# Editing a nanobody against a stress-response A/B barrel protein

The starting design is a nanobody that sits against strands, loops and a helix of a stress-response A/B barrel domain-containing protein from Actinomycetes.

Target sequence: MFNHVGHLTLALGTTDDQVEAILSGLLALPGQIHGLVEAEVVRDAGLTDGNATLRFHMRFDSEEAWRVYGKHPAHVAVVTEHIAPVLGSKAFVQYDDAAVRRGFATTPE

Starting nanobody: EVQLLESGGGEVQPGGSLRLSCAASGFTLSDSAMSWYRQAPGKQREWVSVIVDDGETYYAESVKGRFTISRDNAKNTLYLQMSSLRAEDTAVYYCARRGVKNRKQVYDSWGQGTLVTVKP

Numbering is sequential along each chain and follows no antibody scheme. The binder's CDR3 loop forms backbone hydrogen bonds with target Leu10, Leu12 and Gly50. In CDR2, Asp54 and Glu56 form salt bridges with target Lys90, while framework Trp47 rests on target Ala84 and Pro85.

All structures and binding outcomes here are computed rather than measured. Each candidate edits the best design so far, and its edits are dropped unless described as kept.

## CDR2 and CDR3 along the target's strands

True or false: would changing aspartate 53 to glycine and glycine 99 to lysine improve on the starting design?

False: it is predicted to bind far worse, with no reliable placement on the target. Binder Asp53 has no steady contact, whereas Gly99 bonds to the backbone of target Leu12. Lysine may crowd that spot, though neither edit is tested alone.

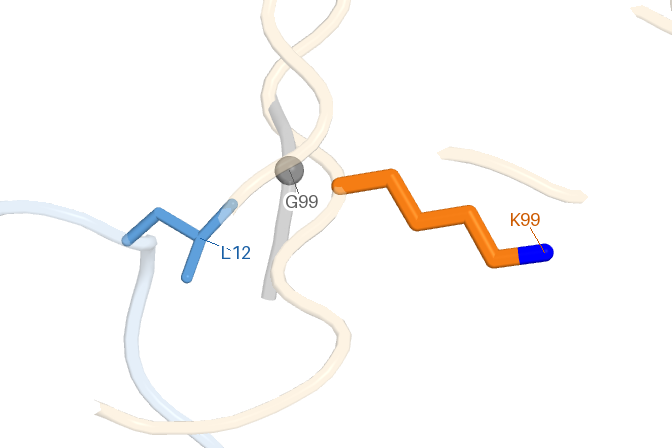
Glycine 99 to lysine near target Leu12, overlaid on the earlier pose, with old in gray, new in orange and target in blue. These views use one predicted model apiece and draw its polar contacts as dashes; a bond that most other predictions lack is treated as absent in the text.

With tyrosine 58 to glutamate and valine 106 to lysine, would the binder lose grip?

Yes, its predicted grip loosens greatly, and no convincing pose emerges. Binder Tyr58 had covered target Val79 and Ala84 and hydrogen-bonded to Lys90, while binder Val106 only grazed target Leu12. Replacing a ring with a charge beside nonpolar residues seems the likelier problem.

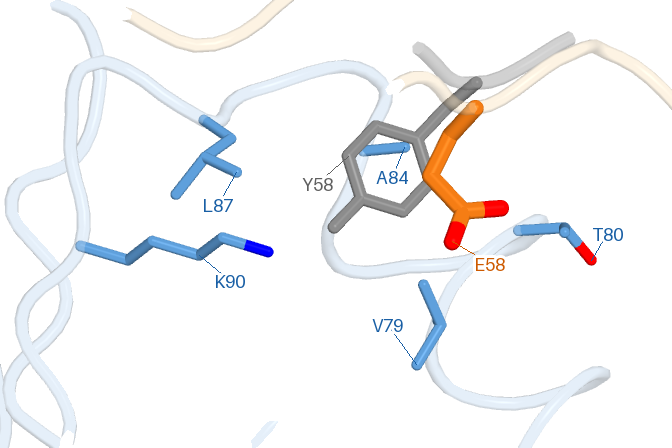
Tyrosine 58 to glutamate, with target Val79, Ala84 and Lys90.

Would glycine 99 to serine plus aspartate 108 to tyrosine make binding weaker or stronger?

Much weaker, the prediction says, and the pose becomes uncertain. Serine could in principle keep glycine's backbone bond to target Leu12, and binder Asp108 has no steady contact to lose, so the contacts leave this unexplained.

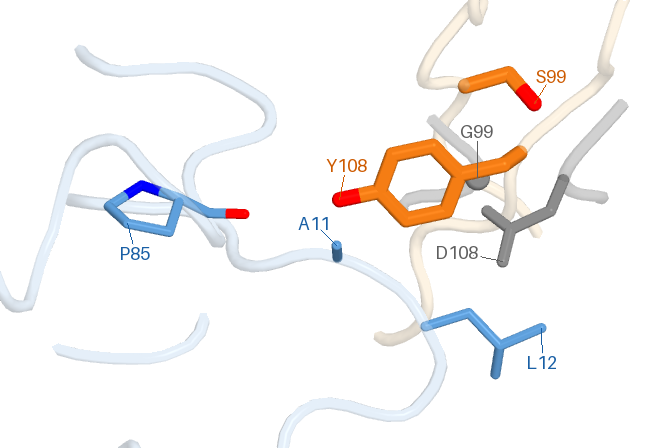
Glycine 99 to serine and aspartate 108 to tyrosine, with target Ala11, Leu12 and Pro85.

Imagine a candidate with valine 100 to methionine and asparagine 102 to glycine. How would its affinity compare?

Predicted affinity is higher, and both edits are kept. Binder Met100 lies against target Thr9 and Gly88, as valine did. Binder Gly102 retains the backbone bond to target Gly50 but gives up the contacts with Asn51, and binder Val50 now meets target Ala84. A longer side chain or a more flexible loop may improve the fit.

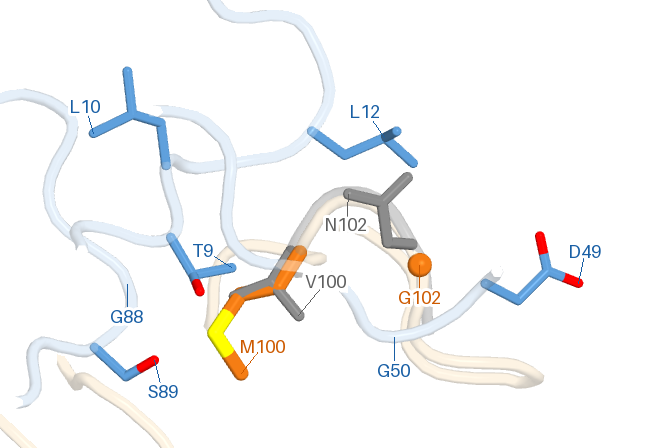
Valine 100 to methionine and asparagine 102 to glycine, with target Thr9, Gly50 and Gly88.

Does valine 50 to leucine, together with valine 106 to lysine, weaken or strengthen the grip?

It greatly strengthens the modelled grip, and both edits carry forward. Binder Leu50 reaches target Leu87 as well as Ala84, while binder Lys106 still only brushes target Leu12. Nearby contacts rearrange, and binder Arg103 gains a hydrogen bond to target Thr9. Fuller hydrophobic packing plausibly contributes.

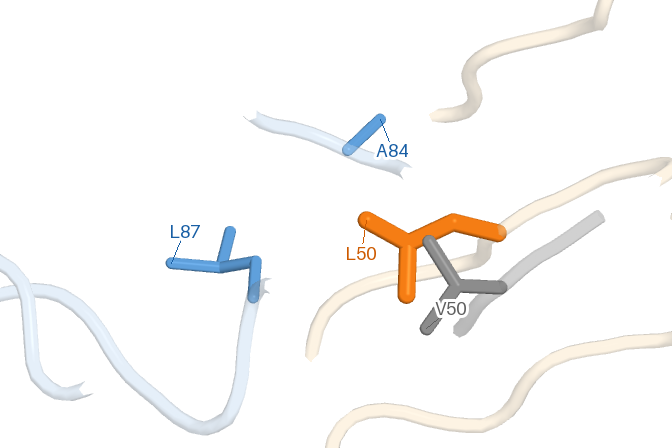
Valine 50 to leucine, with target Ala84 and Leu87.

## CDR3 beside the target's loops

True or false: would lysine 101 to arginine with aspartate 108 to asparagine outperform the best design so far?

True, predicted binding improves, and both edits stay. Binder Arg101 remains peripheral, like the lysine. Binder Asn108 turns a faint contact into a hydrogen bond with the backbone of target Leu12, which binder Arg98 releases. An amide can donate a hydrogen bond where charged aspartate cannot, which may help.

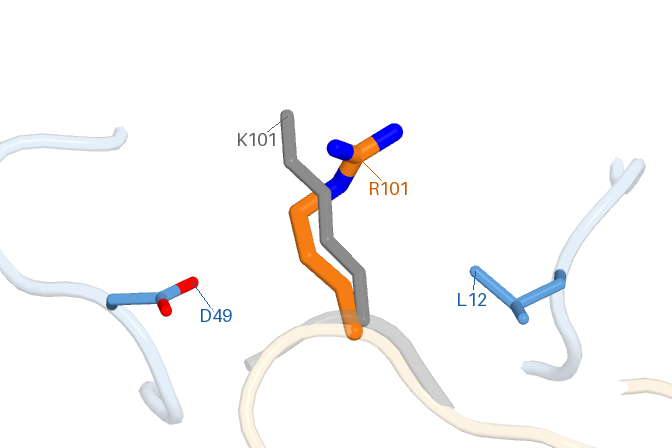
Lysine 101 to arginine, with target Leu12 and Asp49.

If glutamate 56 to lysine and arginine 103 to serine were made, would the binder lose grip?

Yes, its grip is expected to loosen. Binder Lys56 still touches target Lys90, but like charges replace a salt bridge. Binder Ser103 loses arginine's hydrogen bonds to target Thr9, Ser89 and Gly50. Either loss could matter.

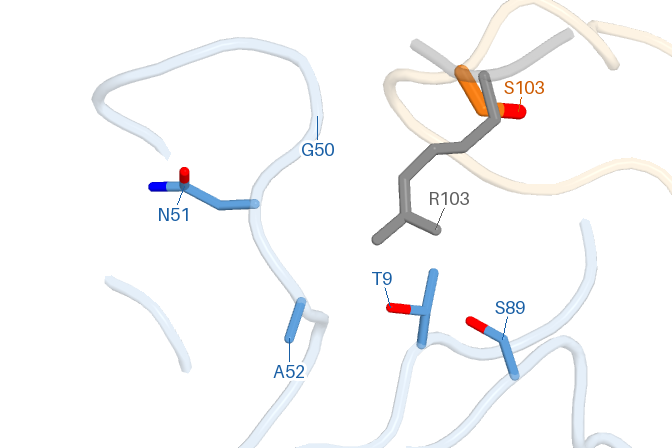
Arginine 103 to serine, with target Thr9, Gly50 and Ser89.

Would a candidate with glycine 99 to serine and arginine 101 to histidine bind more weakly or more strongly?

More weakly, by prediction. Binder Ser99 keeps the backbone bond to target Leu12 and adds packing there, while binder His101 makes only glancing contacts. Binder Arg103 loses its hydrogen bond to target Thr9, suggesting a subtly disturbed loop.

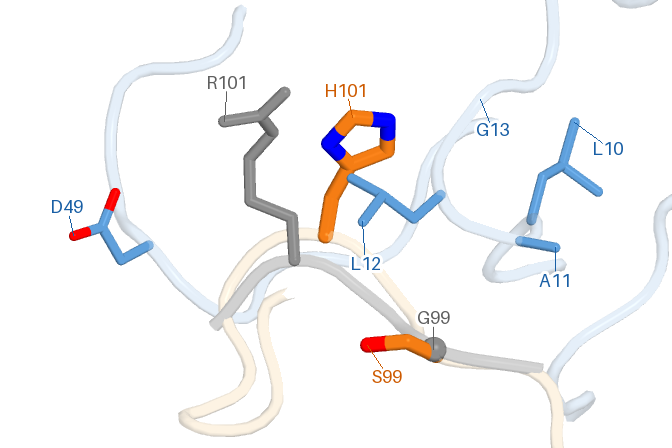
Glycine 99 to serine and arginine 101 to histidine, with target Leu10, Leu12 and Asp49.

Imagine changing only leucine 50 to valine and arginine 103 to leucine. How would affinity compare?

Computed affinity is far lower. Binder Val50 no longer reaches target Leu87, and binder Tyr58 loses it too. Binder Leu103 has no steady contact, and its nonpolar side chain cannot replace arginine's hydrogen bonds.

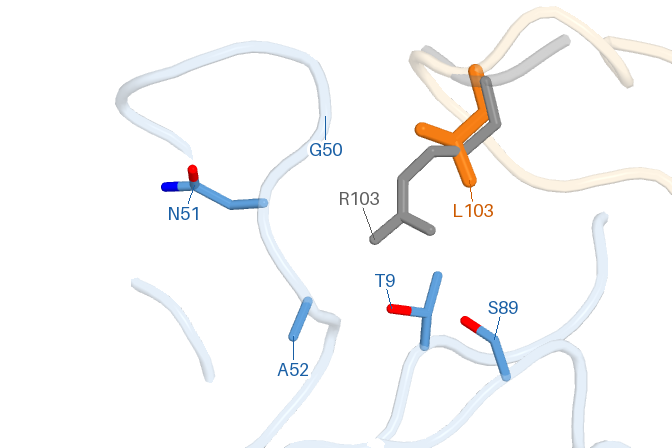
Arginine 103 to leucine, with target Thr9, Gly50 and Ser89.

## Around target Gly88, Ser89 and Lys90

Does leucine 50 to phenylalanine, paired with aspartate 54 to tyrosine, weaken or strengthen the grip?

It sharply weakens the predicted grip, leaving no trustworthy pose. Phenylalanine may be too bulky for leucine's place by target Ala84 and Leu87, and tyrosine lacks the charge that paired with target Lys90.

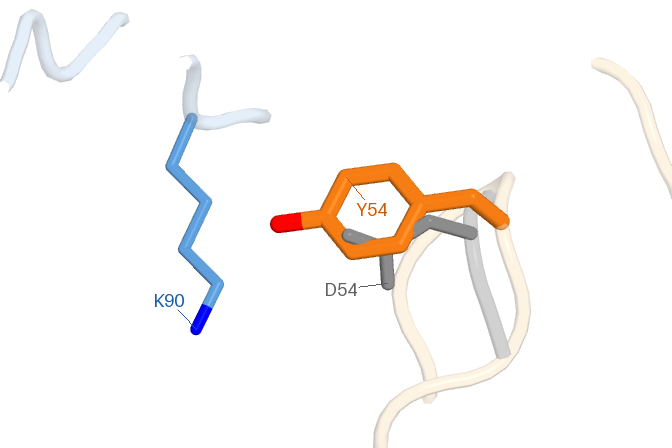
Aspartate 54 to tyrosine, with target Lys90.

True or false: would glutamate 56 to aspartate with methionine 100 to glutamine beat the best design so far?

False, the two roughly tie in predicted binding. Binder Asp56 preserves the salt bridge to target Lys90. Binder Gln100 still lies against target Thr9 and Gly88 and adds a hydrogen bond to Ser89, perhaps offsetting the bonds binder Arg103 loses to target Thr9 and Gly50.

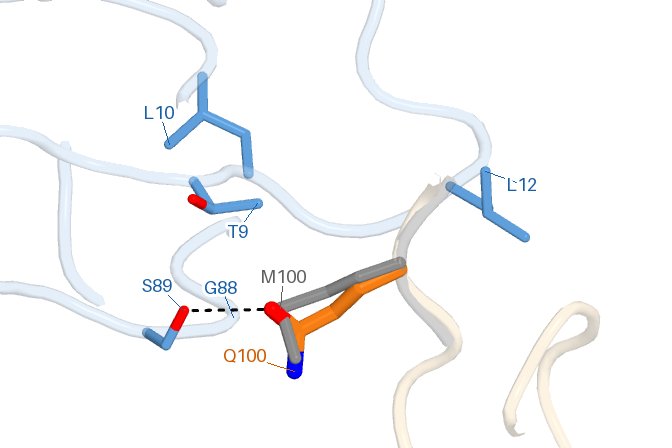
Methionine 100 to glutamine, with target Thr9, Gly88 and Ser89.

With valine 52 to leucine and glutamine 105 to alanine, would the binder lose grip?

No, its modelled grip tightens, and both edits are kept. Binder Leu52 retains contact with target Leu87 and extends to Lys90, whose long hydrocarbon stem can suit a nonpolar neighbour. Binder position 105 has no steady contact either way, so leucine is the more visible explanation, though unproven.

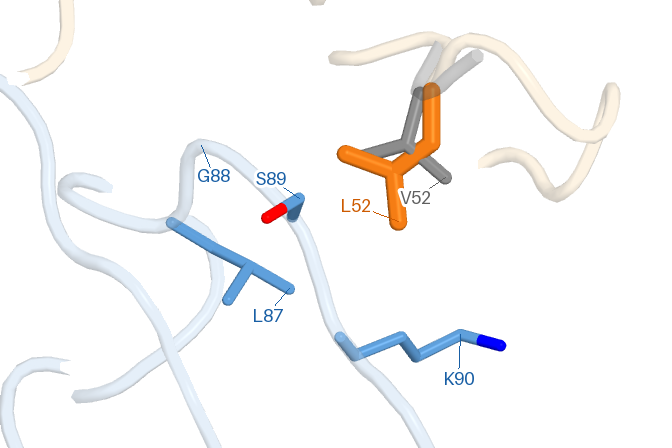
Valine 52 to leucine, with target Leu87 through Lys90.

## Near target Leu12 and the Ala84 loop

Would lysine 106 to asparagine plus tyrosine 107 to phenylalanine make binding weaker or stronger?

Far weaker, according to the prediction. Binder Asn106 gains contacts along target Leu10 to Leu12, while binder Phe107 stays marginal. However, the pose shifts, breaking binder Asp54's salt bridge to target Lys90 and binder Lys64's hydrogen bond to target Thr80. The local gains apparently come at the wider interface's expense.

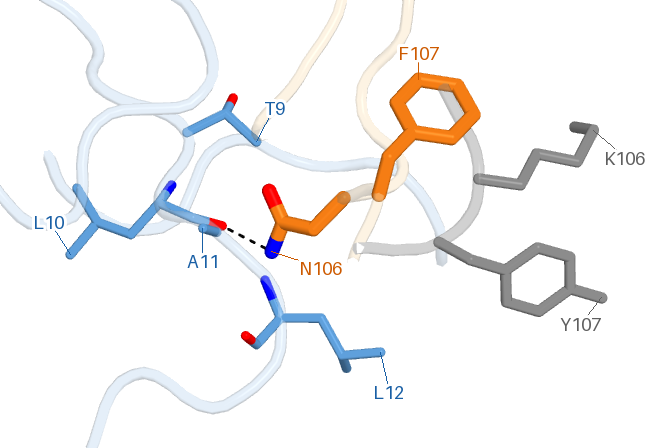
Lysine 106 to asparagine and tyrosine 107 to phenylalanine near target Thr9 through Leu12, with the old binder overlaid on the new pose.

Imagine a candidate differing only by leucine 50 to valine and tyrosine 107 to histidine. How would its affinity compare?

Predicted affinity is roughly unchanged. Binder Val50 eases away from target Ala84, binder His107 skims target Leu12 as tyrosine did, and binder Arg101 gains contact with target Asp49. In the best design so far, binder Leu50 already lacks its packing against target Leu87, which may make shortening it cheap.

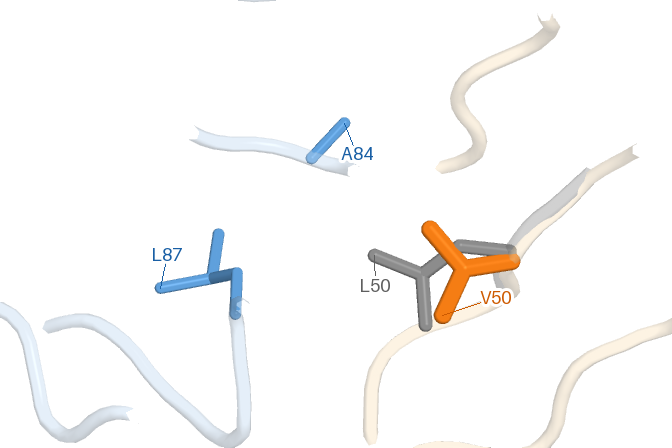
Leucine 50 to valine, with target Ala84 and Leu87.

Does leucine 50 to lysine, alongside tyrosine 107 to phenylalanine, weaken or strengthen the grip?

It greatly weakens the computed grip. Binder Lys50 bonds to the backbone of target Ala84 and Leu87, while binder Arg98 loses its bond to target Ala84 and its packing against Pro85 and Val86. The two positive side chains may compete for this loop. Binder Phe107 hardly touches the target but cannot be cleared, since both candidates carrying it fare poorly.

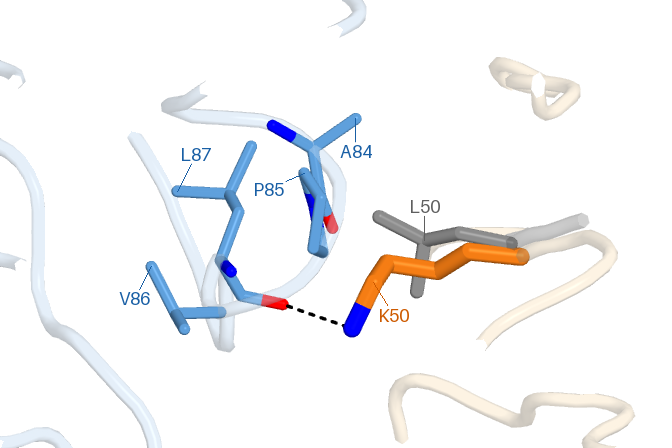
Leucine 50 to lysine, with target Ala84 through Leu87.

## The CDR3 arginines

True or false: would arginine 98 to aspartate with glycine 102 to asparagine outperform the best design so far?

False, it is predicted to bind far worse. Binder Arg98 had hydrogen-bonded to the backbone of target Ala84, Pro85 and Leu87. Aspartate is short and negative, a poor match for backbone carbonyls, and makes only faint contact. Binder Asn102, like the glycine, merely grazes target Gly50.

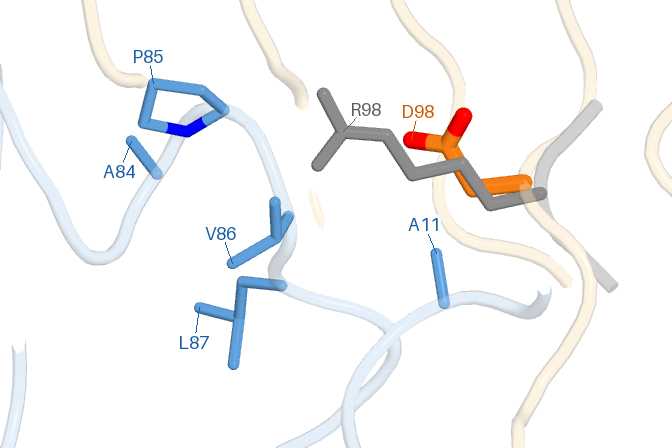
Arginine 98 to aspartate, with target Ala11 and Ala84 through Leu87.

If arginine 98 to valine and methionine 100 to tyrosine were made, would the binder lose grip?

Yes, the predicted loss is large. Binder Val98 keeps only the packing against target Ala11, while binder Tyr100 touches the same residues as methionine. Binder Asp54 and Arg103 also lose their links to target Lys90 and Thr9, respectively. The missing arginine is a likely cause, though tyrosine's bulk may contribute.

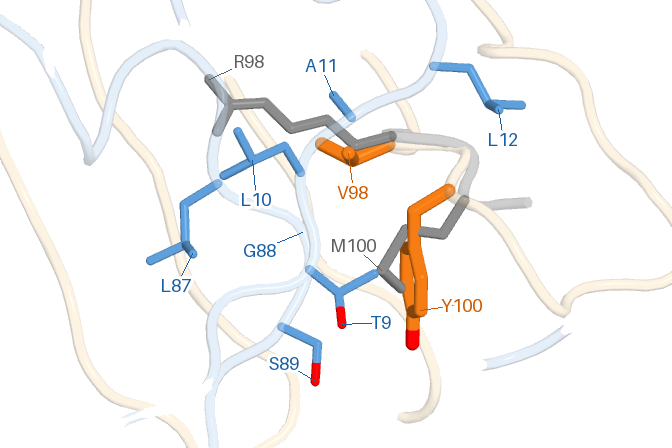
Arginine 98 to valine and methionine 100 to tyrosine, with target Thr9, Ala11, Leu87 and Gly88.

Would arginine 101 to serine plus arginine 103 to leucine make binding weaker or stronger?

Weaker, as modelled. Binder position 101 stays at the fringe, but Leu103 gives up arginine's contacts with target Thr9, Gly50 and Ser89. This polar patch appears to prefer a long hydrogen-bond donor.

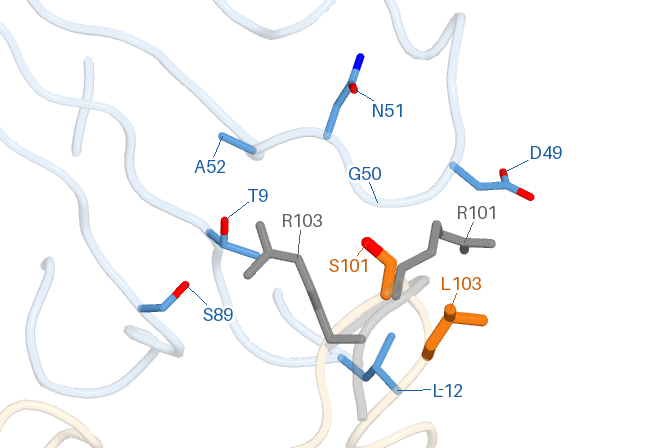
Arginine 101 to serine and arginine 103 to leucine, with target Thr9, Leu12, Gly50 and Ser89.

## The whole interface

The best design overall is the candidate that adds valine 52 to leucine and glutamine 105 to alanine. It also carries Leu50, Met100, Arg101, Gly102, Lys106 and Asn108. It is predicted to bind far better than the start, with a confidently modelled interface.

Final nanobody: EVQLLESGGGEVQPGGSLRLSCAASGFTLSDSAMSWYRQAPGKQREWVSLILDDGETYYAESVKGRFTISRDNAKNTLYLQMSSLRAEDTAVYYCARRGMRGRKAKYNSWGQGTLVTVKP

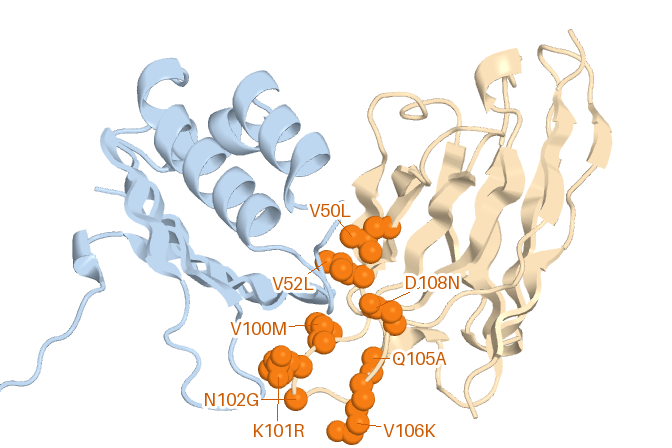
The final complex, with the target pale blue, the binder pale orange and side chains that differ from the start as orange spheres.

What does this target want from a binder? Because the edits come in pairs, single-position preferences are inferred. In CDR3, the predictions favor arginine at 98, bonding to the backbone of the target's Ala84 loop, and at 103, reaching target Thr9, Gly50 and Ser89. They also favor glycine at 99 and asparagine at 108 beside the backbone of target Leu12, and a long, flexible side chain such as methionine or glutamine at 100.

Across CDR2 and the framework, they favor hydrophobic cover for target Val79, Ala84, Pro85 and Leu87, supplied by binder Trp47, Tyr58 and leucines at 50 and 52. Valine at 50 appears tolerable once Leu52 is present. Acidic side chains at binder positions 54 and 56 complement target Lys90.

The predictions argue against removing those acids, Tyr58, Arg98 or Arg103, enlarging Gly99, or placing a charge or an aromatic ring at binder position 50. They also disfavor new contacts that pull the binder away from the ones it already has.